# Shaping a minibinder against an actinomycete NUDIX protein

The target is a NUDIX domain-containing protein from Actinomycetes: MSEPSSSSEVTPVIRQRVGAYGVLTREYAGARQLLLTRISPWDYGAGMWTLPGGGIDHGEHPDDGVRREFEEETSLRVHPVRPAVVTSLHVTDYNRAGVLEDFQGIGIVYFVEAEPGQDLDDLQILEQDSSTDAVEWINIDALGKTDRVLTNVAKAALTLLTAAPSAMR

The starting design is a 70-residue minibinder: MIKSAVLGKKKDPLSDVEYYALHIEFEDGSKVVASINPKLGIAIIEYYSPPPGFKLLEREVIRFKPVEEE

The predicted pose of the binder on its target:
């Protein structure tokens, strides 16, 4: 995916983005589920499944960013419990506009909890932007067995959820 | 068989560079997204499997001689 680094006539545009994402799980019908969203066909990573979340605004604390993005994409109000992992993606490639980008995406992944009094099956994408076109509870056991392609932050979440975390003591 | 085709003018939100996007959905749910910048002479063609997979199957970067719109 990334091209070998080589100095030449073309200088990529440097781009950096920080995003905040939430891991929300539940037990339902005997299965542990993870809440995921699907990226719109019009956006980078189209069709991939990712954690609810997105780019934080300038000056916004990542705690606030994950609350805001989570609600916009799922209608659920959540709060971060603790940071889980920081991810980094570094790719040099042409974007859809034909511009060569040297892109770094940093993801701050939180474990989150839903605030009480909400129906966890009542999922709505509140903002009709082009970035998210589906939201679903997905059985964690099924994620490794389906055709769903996961983003790096969603893969990181799956790794955390299938490991034996020391905090469980 | 093509189910729908939508052509629109897009702008990259980070660079403000404009381009054209053609989004073709086929009856089986597979999709082609073609992103074309005539001024830069670059097109990115993407082909996606049908839902629920919706997997990027092919991606091509095509370079051509830049053109000016009339």
């Amino acid at each position: 995916m990334s091209e070998p680094s080589s100095s030449s006539e073309v200088t990529p545009v440097i781009r950096q983005r920080v995003g905040a994402y939430g891991v929300l799980t539940r037990e339902y019908a005997g299965a542990r589920q993870l809440l995921l969203t699907r990226i719109s066909p019009w956006d980078y990573g189209a069709g991939m499944w990712t954690l609810p979340g997105g780019g934080i605004d300038h000056g916004e604390h990542p705690d606030d960013g994950v609350r805001r993005e989570f609600e916009e994409e799922t209608s659920l109000r959540v709060h971060p419990v603790r940071p889980a992992v920081v991810t980094s993606l570094h790719v040099t490639d042409y974007n859809r506009a034909g511009v060569l980008e040297d892109f770094q995406g940093i993801g701050i992944v939180y474990f989150v909890e839903a605030e009480p009094g909400q129906d966890l099956d009542d999922l709505q994408i509140l903002e009709q932007d082009s970035s998210t076109d589906a939201v679903e509870w997905i059985n964690i056991d099924a994620l490794g067995k389906t055709d769903r392609v996961l983003t790096n932050v969603a893969k990181a979440a799956l790794t955390l959820l299938t490991a034996a975390p020391s905090a469980m003591r | 068989m093509i189910k729908s085709a939508v052509l629109g003018k897009k702008k990259d939100p980070l660079s403000d560079v404009e381009y054209y996007a053609l989004h073709i959905e086929f009856e089986d749910g597979s999709k082609v997204v073609a992103s074309i910048n005539p001024k830069l002479g670059i097109a990115i063609i993407e082909y996606y499997s049908p839902p629920p997979g919706f997997k990027l199957l092919e991606r091509e970067v095509i370079r051509f001689k830049p053109v000016e719109e009339e």

The binder lays a five-stranded sheet across two patches of the target: the stretch from D93 to V99, which includes Y94 and R96, and a loop carrying P41 and W42. Target R15 and E101 lie beside a binder loop. Every structure and outcome here is computed, and none has been tested by experiment.

Each trial makes substitutions in the best design so far, called the incumbent, and is judged against it.

## Across the sheet and its loops

What happens with D12W+V61G? Predicted binding becomes far weaker, and the variant cannot be placed reliably on the target. Binder D12 sat near the like charge of target E101, so replacing it might seem helpful, but tryptophan is much bulkier. Meanwhile, glycine removes a strand side chain that rested on target Y94. Either could be responsible.

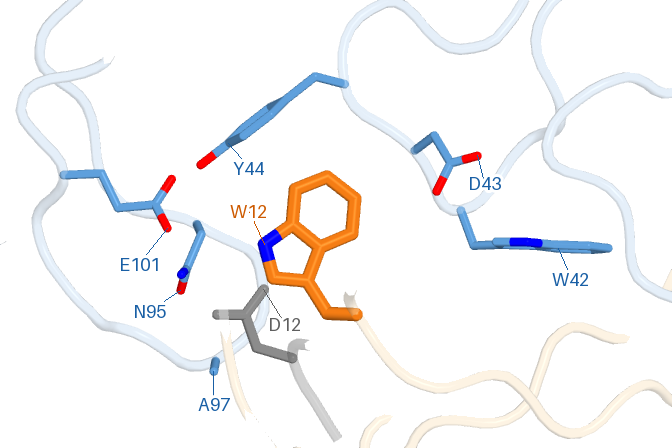
D12W near target W42, N95, A97 and E101, with the old side chain in gray, the new one in orange and target residues in blue. In every panel, a dashed line is a polar contact in that particular model; the text follows the consensus of the predictions, so the two can differ.

How does K10N+G53A+R59W fare? It is predicted to bind far more weakly, again with no dependable docking. Binder K10 lay against target W42, and G53 only grazed the target. R59 formed a salt bridge with target D93 and a hydrogen bond to the backbone of Y94. Tryptophan cannot supply that charge, which makes it a suspect, though the substitutions are not separated here.

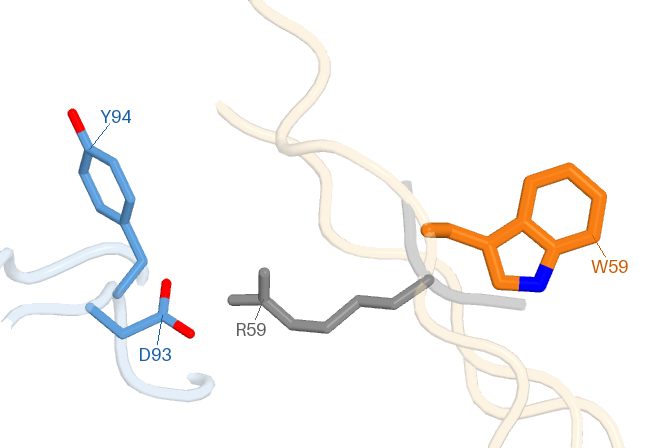
R59W beside target D93 and Y94.

What about larger rings in the central strands, with A21W+S35W+I44Y? The prediction is weaker binding, with an uncertain placement. Binder A21 touched target W42, S35 touched R96, and I44 lay against Y94 and R96. Since the smaller side chains already reach the target, crowding is a plausible explanation.

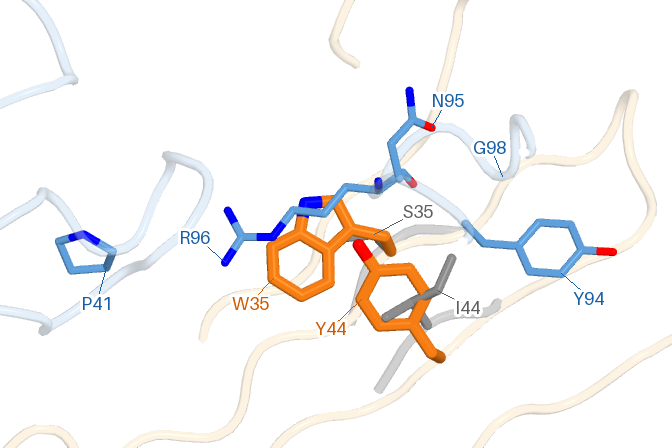
I44Y and S35W near target P41, Y94 and R96, with the variant overlaid on the earlier design's pose.

Where does D12S+Y48F+F54N lead? To much weaker predicted binding and no trustworthy model of the complex. Serine removes the charge near target E101, but phenylalanine lacks the hydroxyl through which binder Y48 bonded to target R96. Asparagine also replaces the ring that covered target A46 and G47. Their separate costs are unknown.

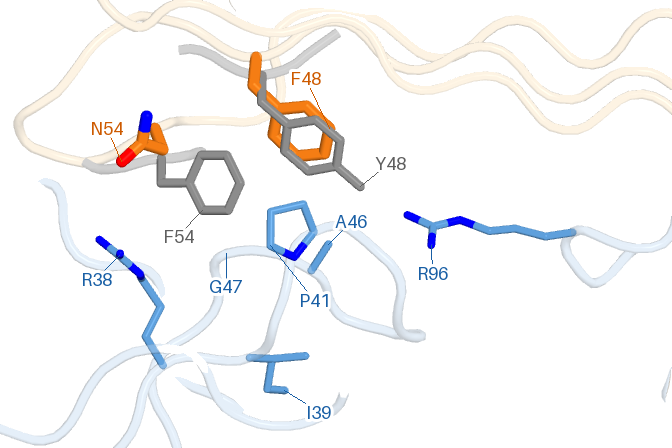
F54N and Y48F near target P41, A46, G47 and R96, with the variant superimposed on the earlier design's pose.

And H23A+I42L+G53E? This variant is expected to bind more weakly, and its position is unresolved. Alanine shortens a side chain that reached target P41 and W42, while leucine moves the branch point of one that fitted against Y94 and G98. Glutamate brings negative charge near target D147. Each could contribute.

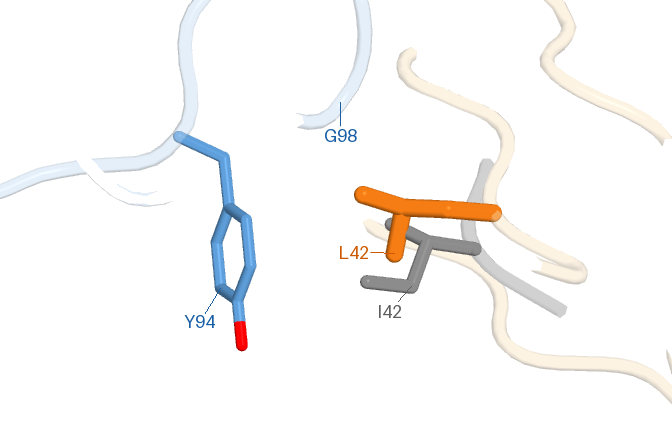
I42L next to target Y94 and G98.

## The two edges of the sheet

What does G8R+L14Y do? It is predicted to bind more tightly and becomes the incumbent. Binder G8 had no lasting contact, whereas R8 lies against target W42, and binder K10 loses its contact with that ring. Y14 keeps the contact that leucine made with target R15. Arginine and aromatic rings often stack well, so either pairing could explain the gain.

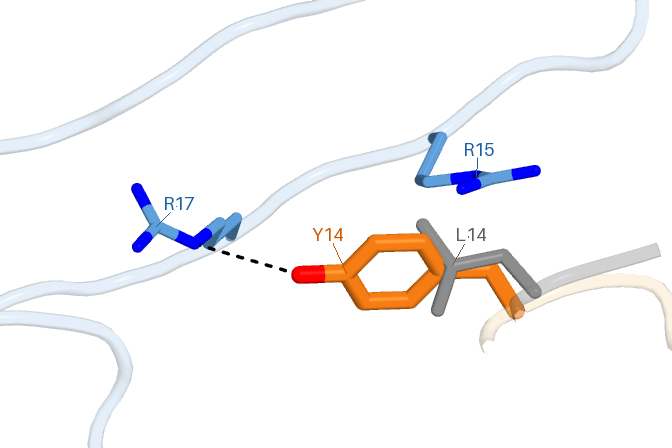
L14Y near target R15 and R17.

Does reversing a charge with E58K matter? Predicted binding is essentially unchanged, so the incumbent stays. Neither side chain at this strand position keeps in touch with the target, which probably explains the indifference.

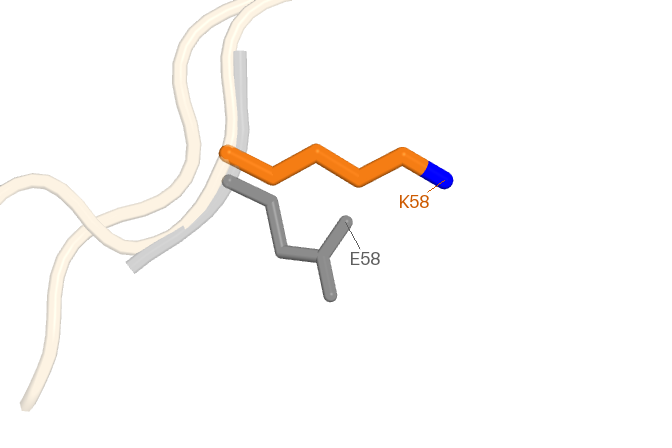
E58K, with no target residue near enough to be drawn.

What about its neighbor, with R59F? Here the design is predicted to bind far more weakly. The salt bridge to target D93 and the hydrogen bond to the Y94 backbone disappear, and phenylalanine only brushes those residues. Distant contacts with target P41, W42 and G98 are also lost. This single substitution suggests that R59 holds the whole sheet in register, and it fits the earlier result involving R59W.

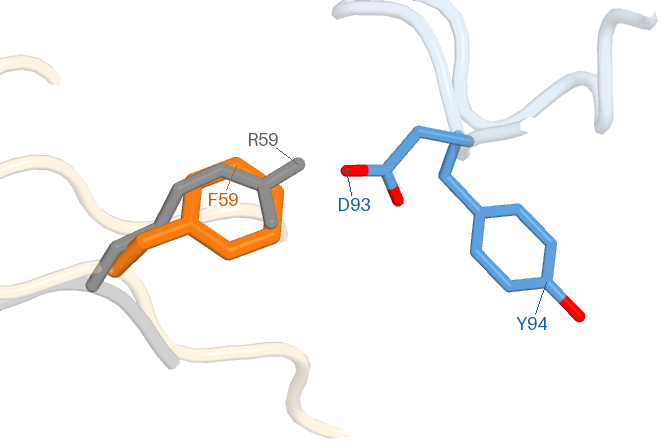
R59F beside target D93 and Y94.

## Around target P41 and W42, and the flanking loops

What difference does one methylene group make in V33I? Modelled binding tightens, and this variant takes over as the incumbent. Valine scarcely reached target R96, while isoleucine rests against both R96 and P41. It seems to fill a small gap between the two patches while keeping the branched shape that suits a strand.

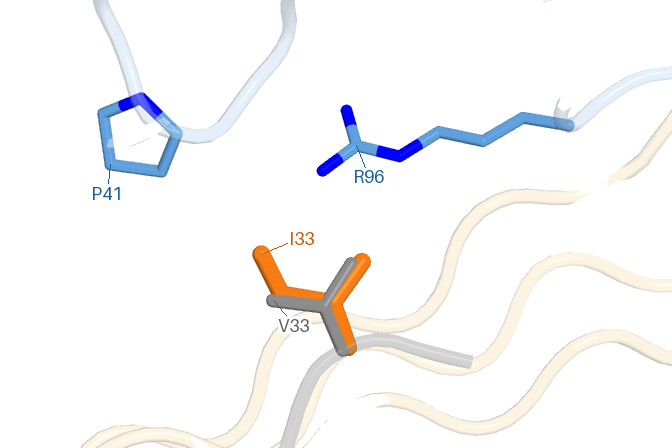
V33I with target P41 and R96.

What comes of V17H+L40I+P51Q? The design is predicted to bind about as well as before, and it is not kept. Binder H17 retains target V99 but lets go of A97, I40 still meets G98, and Q51 grazes R38. Binder D12 gains a hydrogen bond to target N95. These small shifts may offset one another.

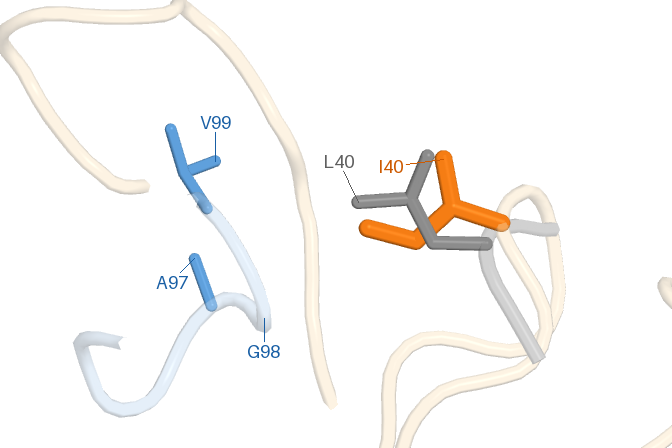
L40I near target A97, G98 and V99.

How about H23L? Predicted binding holds level, leaving the incumbent in place. Leucine covers target P41 and W42 just as histidine did, suggesting that this strand position supplies surface contact and does not need histidine's polar atoms.

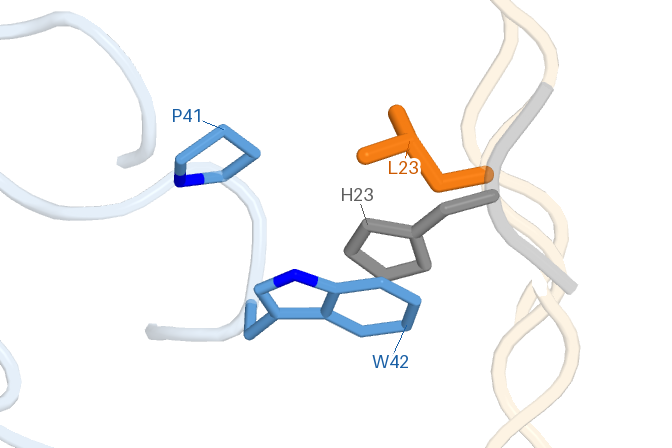
H23L against target P41 and W42.

What follows from V6R, on the first strand? The variant is predicted to bind more weakly. Arginine touches target W42, as valine did, but binder I33 and F54 lose target P41, and binder Y48 loses target A46. The longer side chain may shift how the binder sits against this loop in the current design.

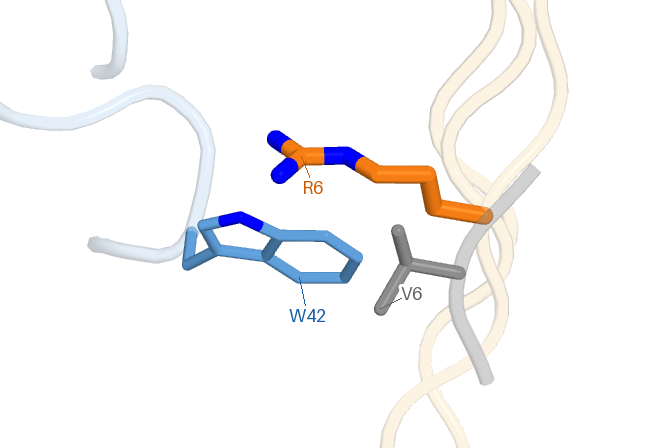
V6R beside target W42.

What if the substitutions are combined as V6R+H23L+P51D? The combination is predicted to bind more tightly and becomes the incumbent. Binder R6 and L23 keep their predecessors' contacts. P51 had no lasting partner, but D51 forms a salt bridge with target R38. Elsewhere, binder K10 bonds to the backbone of target W42, and D12 gains a salt bridge with target R15 and a hydrogen bond to N95, although V17 loses target A97.

Since V6R alone weakened predicted binding and H23L left it level, the new charge pair is an attractive explanation. However, P51D is never tried alone, and the three may depend on one another.

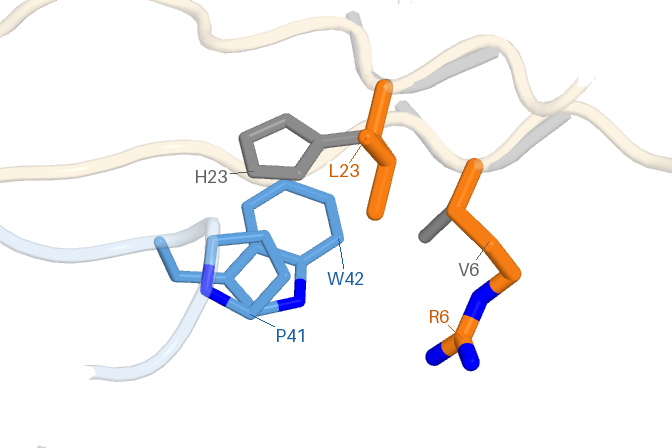
H23L and V6R around target P41 and W42.

## From the D12 loop to target Y94 and R96

How does D12E+P13A+Y48Q turn out? Predicted binding weakens. Binder E12 remains near target E101 but lacks aspartate's bonds to R15 and N95, and A13 gives up proline's faint contact with N95. Q48 trades target A46 for a hydrogen bond to the P41 backbone. Binder R8 gains a salt bridge with target D129, but K10 loses its bond to the W42 backbone. The new contacts apparently fail to make up for the old ones.

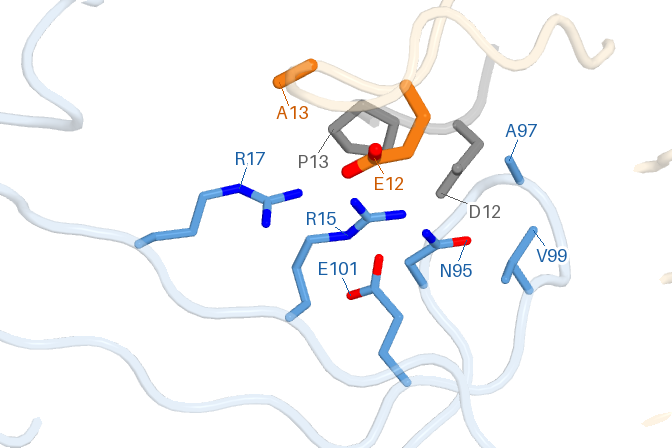
D12E and P13A near target R15, N95, A97 and E101.

What happens when charges are conserved, as in E46D+R63K? This pair is expected to bind more weakly. Binder D46 keeps the salt bridge with target R96, but K63 hardly reaches target Y94, which arginine both lay against and hydrogen-bonded. Binder S35 gains bonds to target R96, while R59 ends up near that residue's like charge, and the K10 backbone bond and D12 salt bridge are lost. Length and shape seem to matter as well as charge, though neither substitution is isolated.

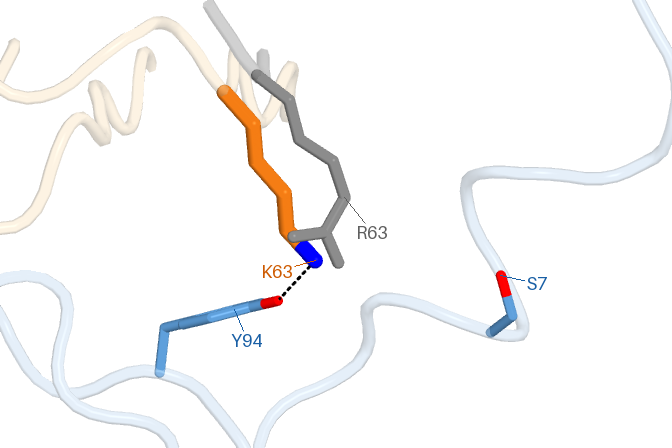
R63K near target S7 and Y94.

What does A21L do in the middle of the sheet? It loosens predicted binding. Leucine reaches target R96 as well as W42, and binder S35 and V61 gain contacts. Yet binder K10 loses its bond to the W42 backbone, D12 its bridge to target R15, and Y14 a contact with target F103. The extra bulk may nudge the binder out of place, as tryptophan may have done here earlier.

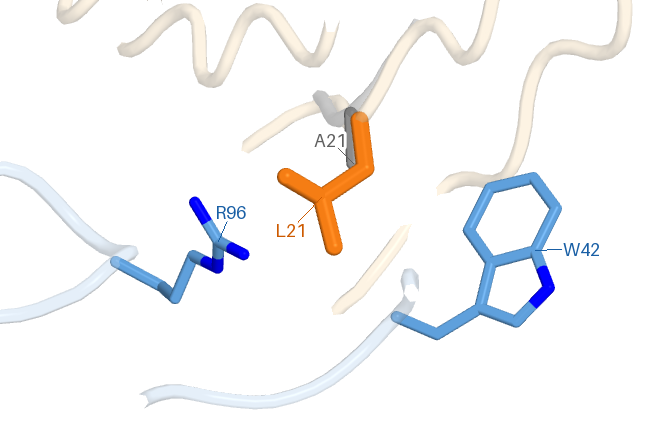
A21L with target W42 and R96.

What is the effect of S15Q+I44P? The design is predicted to bind far more weakly, with no reliable placement. Binder S15 only skimmed target R15, whereas I44 sat against Y94 and R96. Proline lacks the backbone NH used in strand pairing, so I44P is the likelier cause, though that remains an inference.

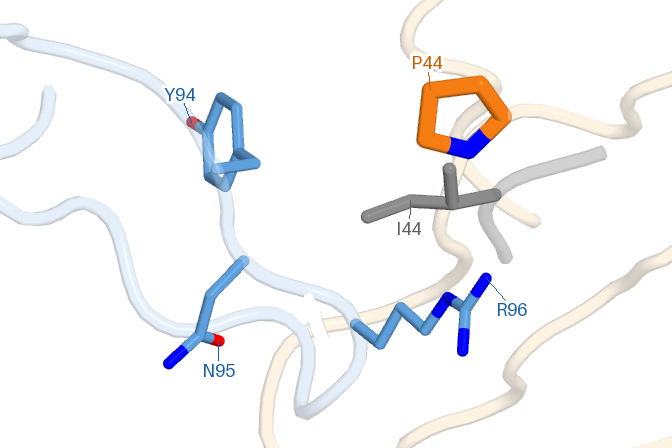
I44P near target Y94, N95 and R96, with the variant laid over the earlier design's pose.

## The whole interface

The best design overall carries V6R+G8R+L14Y+H23L+V33I+P51D: MIKSARLRKKKDPYSDVEYYALLIEFEDGSKVIASINPKLGIAIIEYYSPDPGFKLLEREVIRFKPVEEE

It is predicted to bind far more tightly than the starting design, and its interface is modelled with confidence.

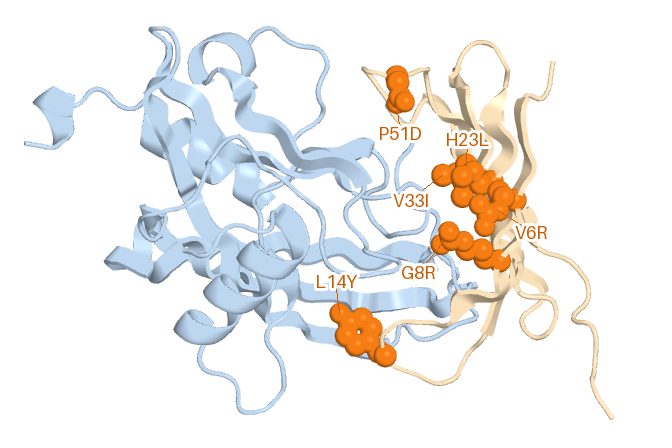
The final complex, with the target in pale blue, the binder in pale orange and side chains that differ from the start as orange spheres.

What does this target want from a binder? Around target D93 and Y94, the predictions favor arginine at binder position 59 most clearly, and more tentatively at 63. Across target Y94 to G98, they favor retaining binder I42 and I44, with E46 opposite target R96. Isoleucine at binder position 33 links that patch to target P41.

Against target W42, the predictions favor a small residue at binder position 21 and accept histidine or leucine at 23. R8 is favored together with Y14, whose ring meets target R15 and F103. Arginine at position 6 is favored only in the company of L23 and D51. At the margins, the preferred design pairs binder D51 with target R38 and binder D12 with target R15, and keeps F54 over target A46 and G47.

The predictions argue against an aromatic ring in place of R59, extra bulk at position 21 and, less directly, large rings or proline in the central strands. They also caution against assuming that a side chain of the same charge will do the same job.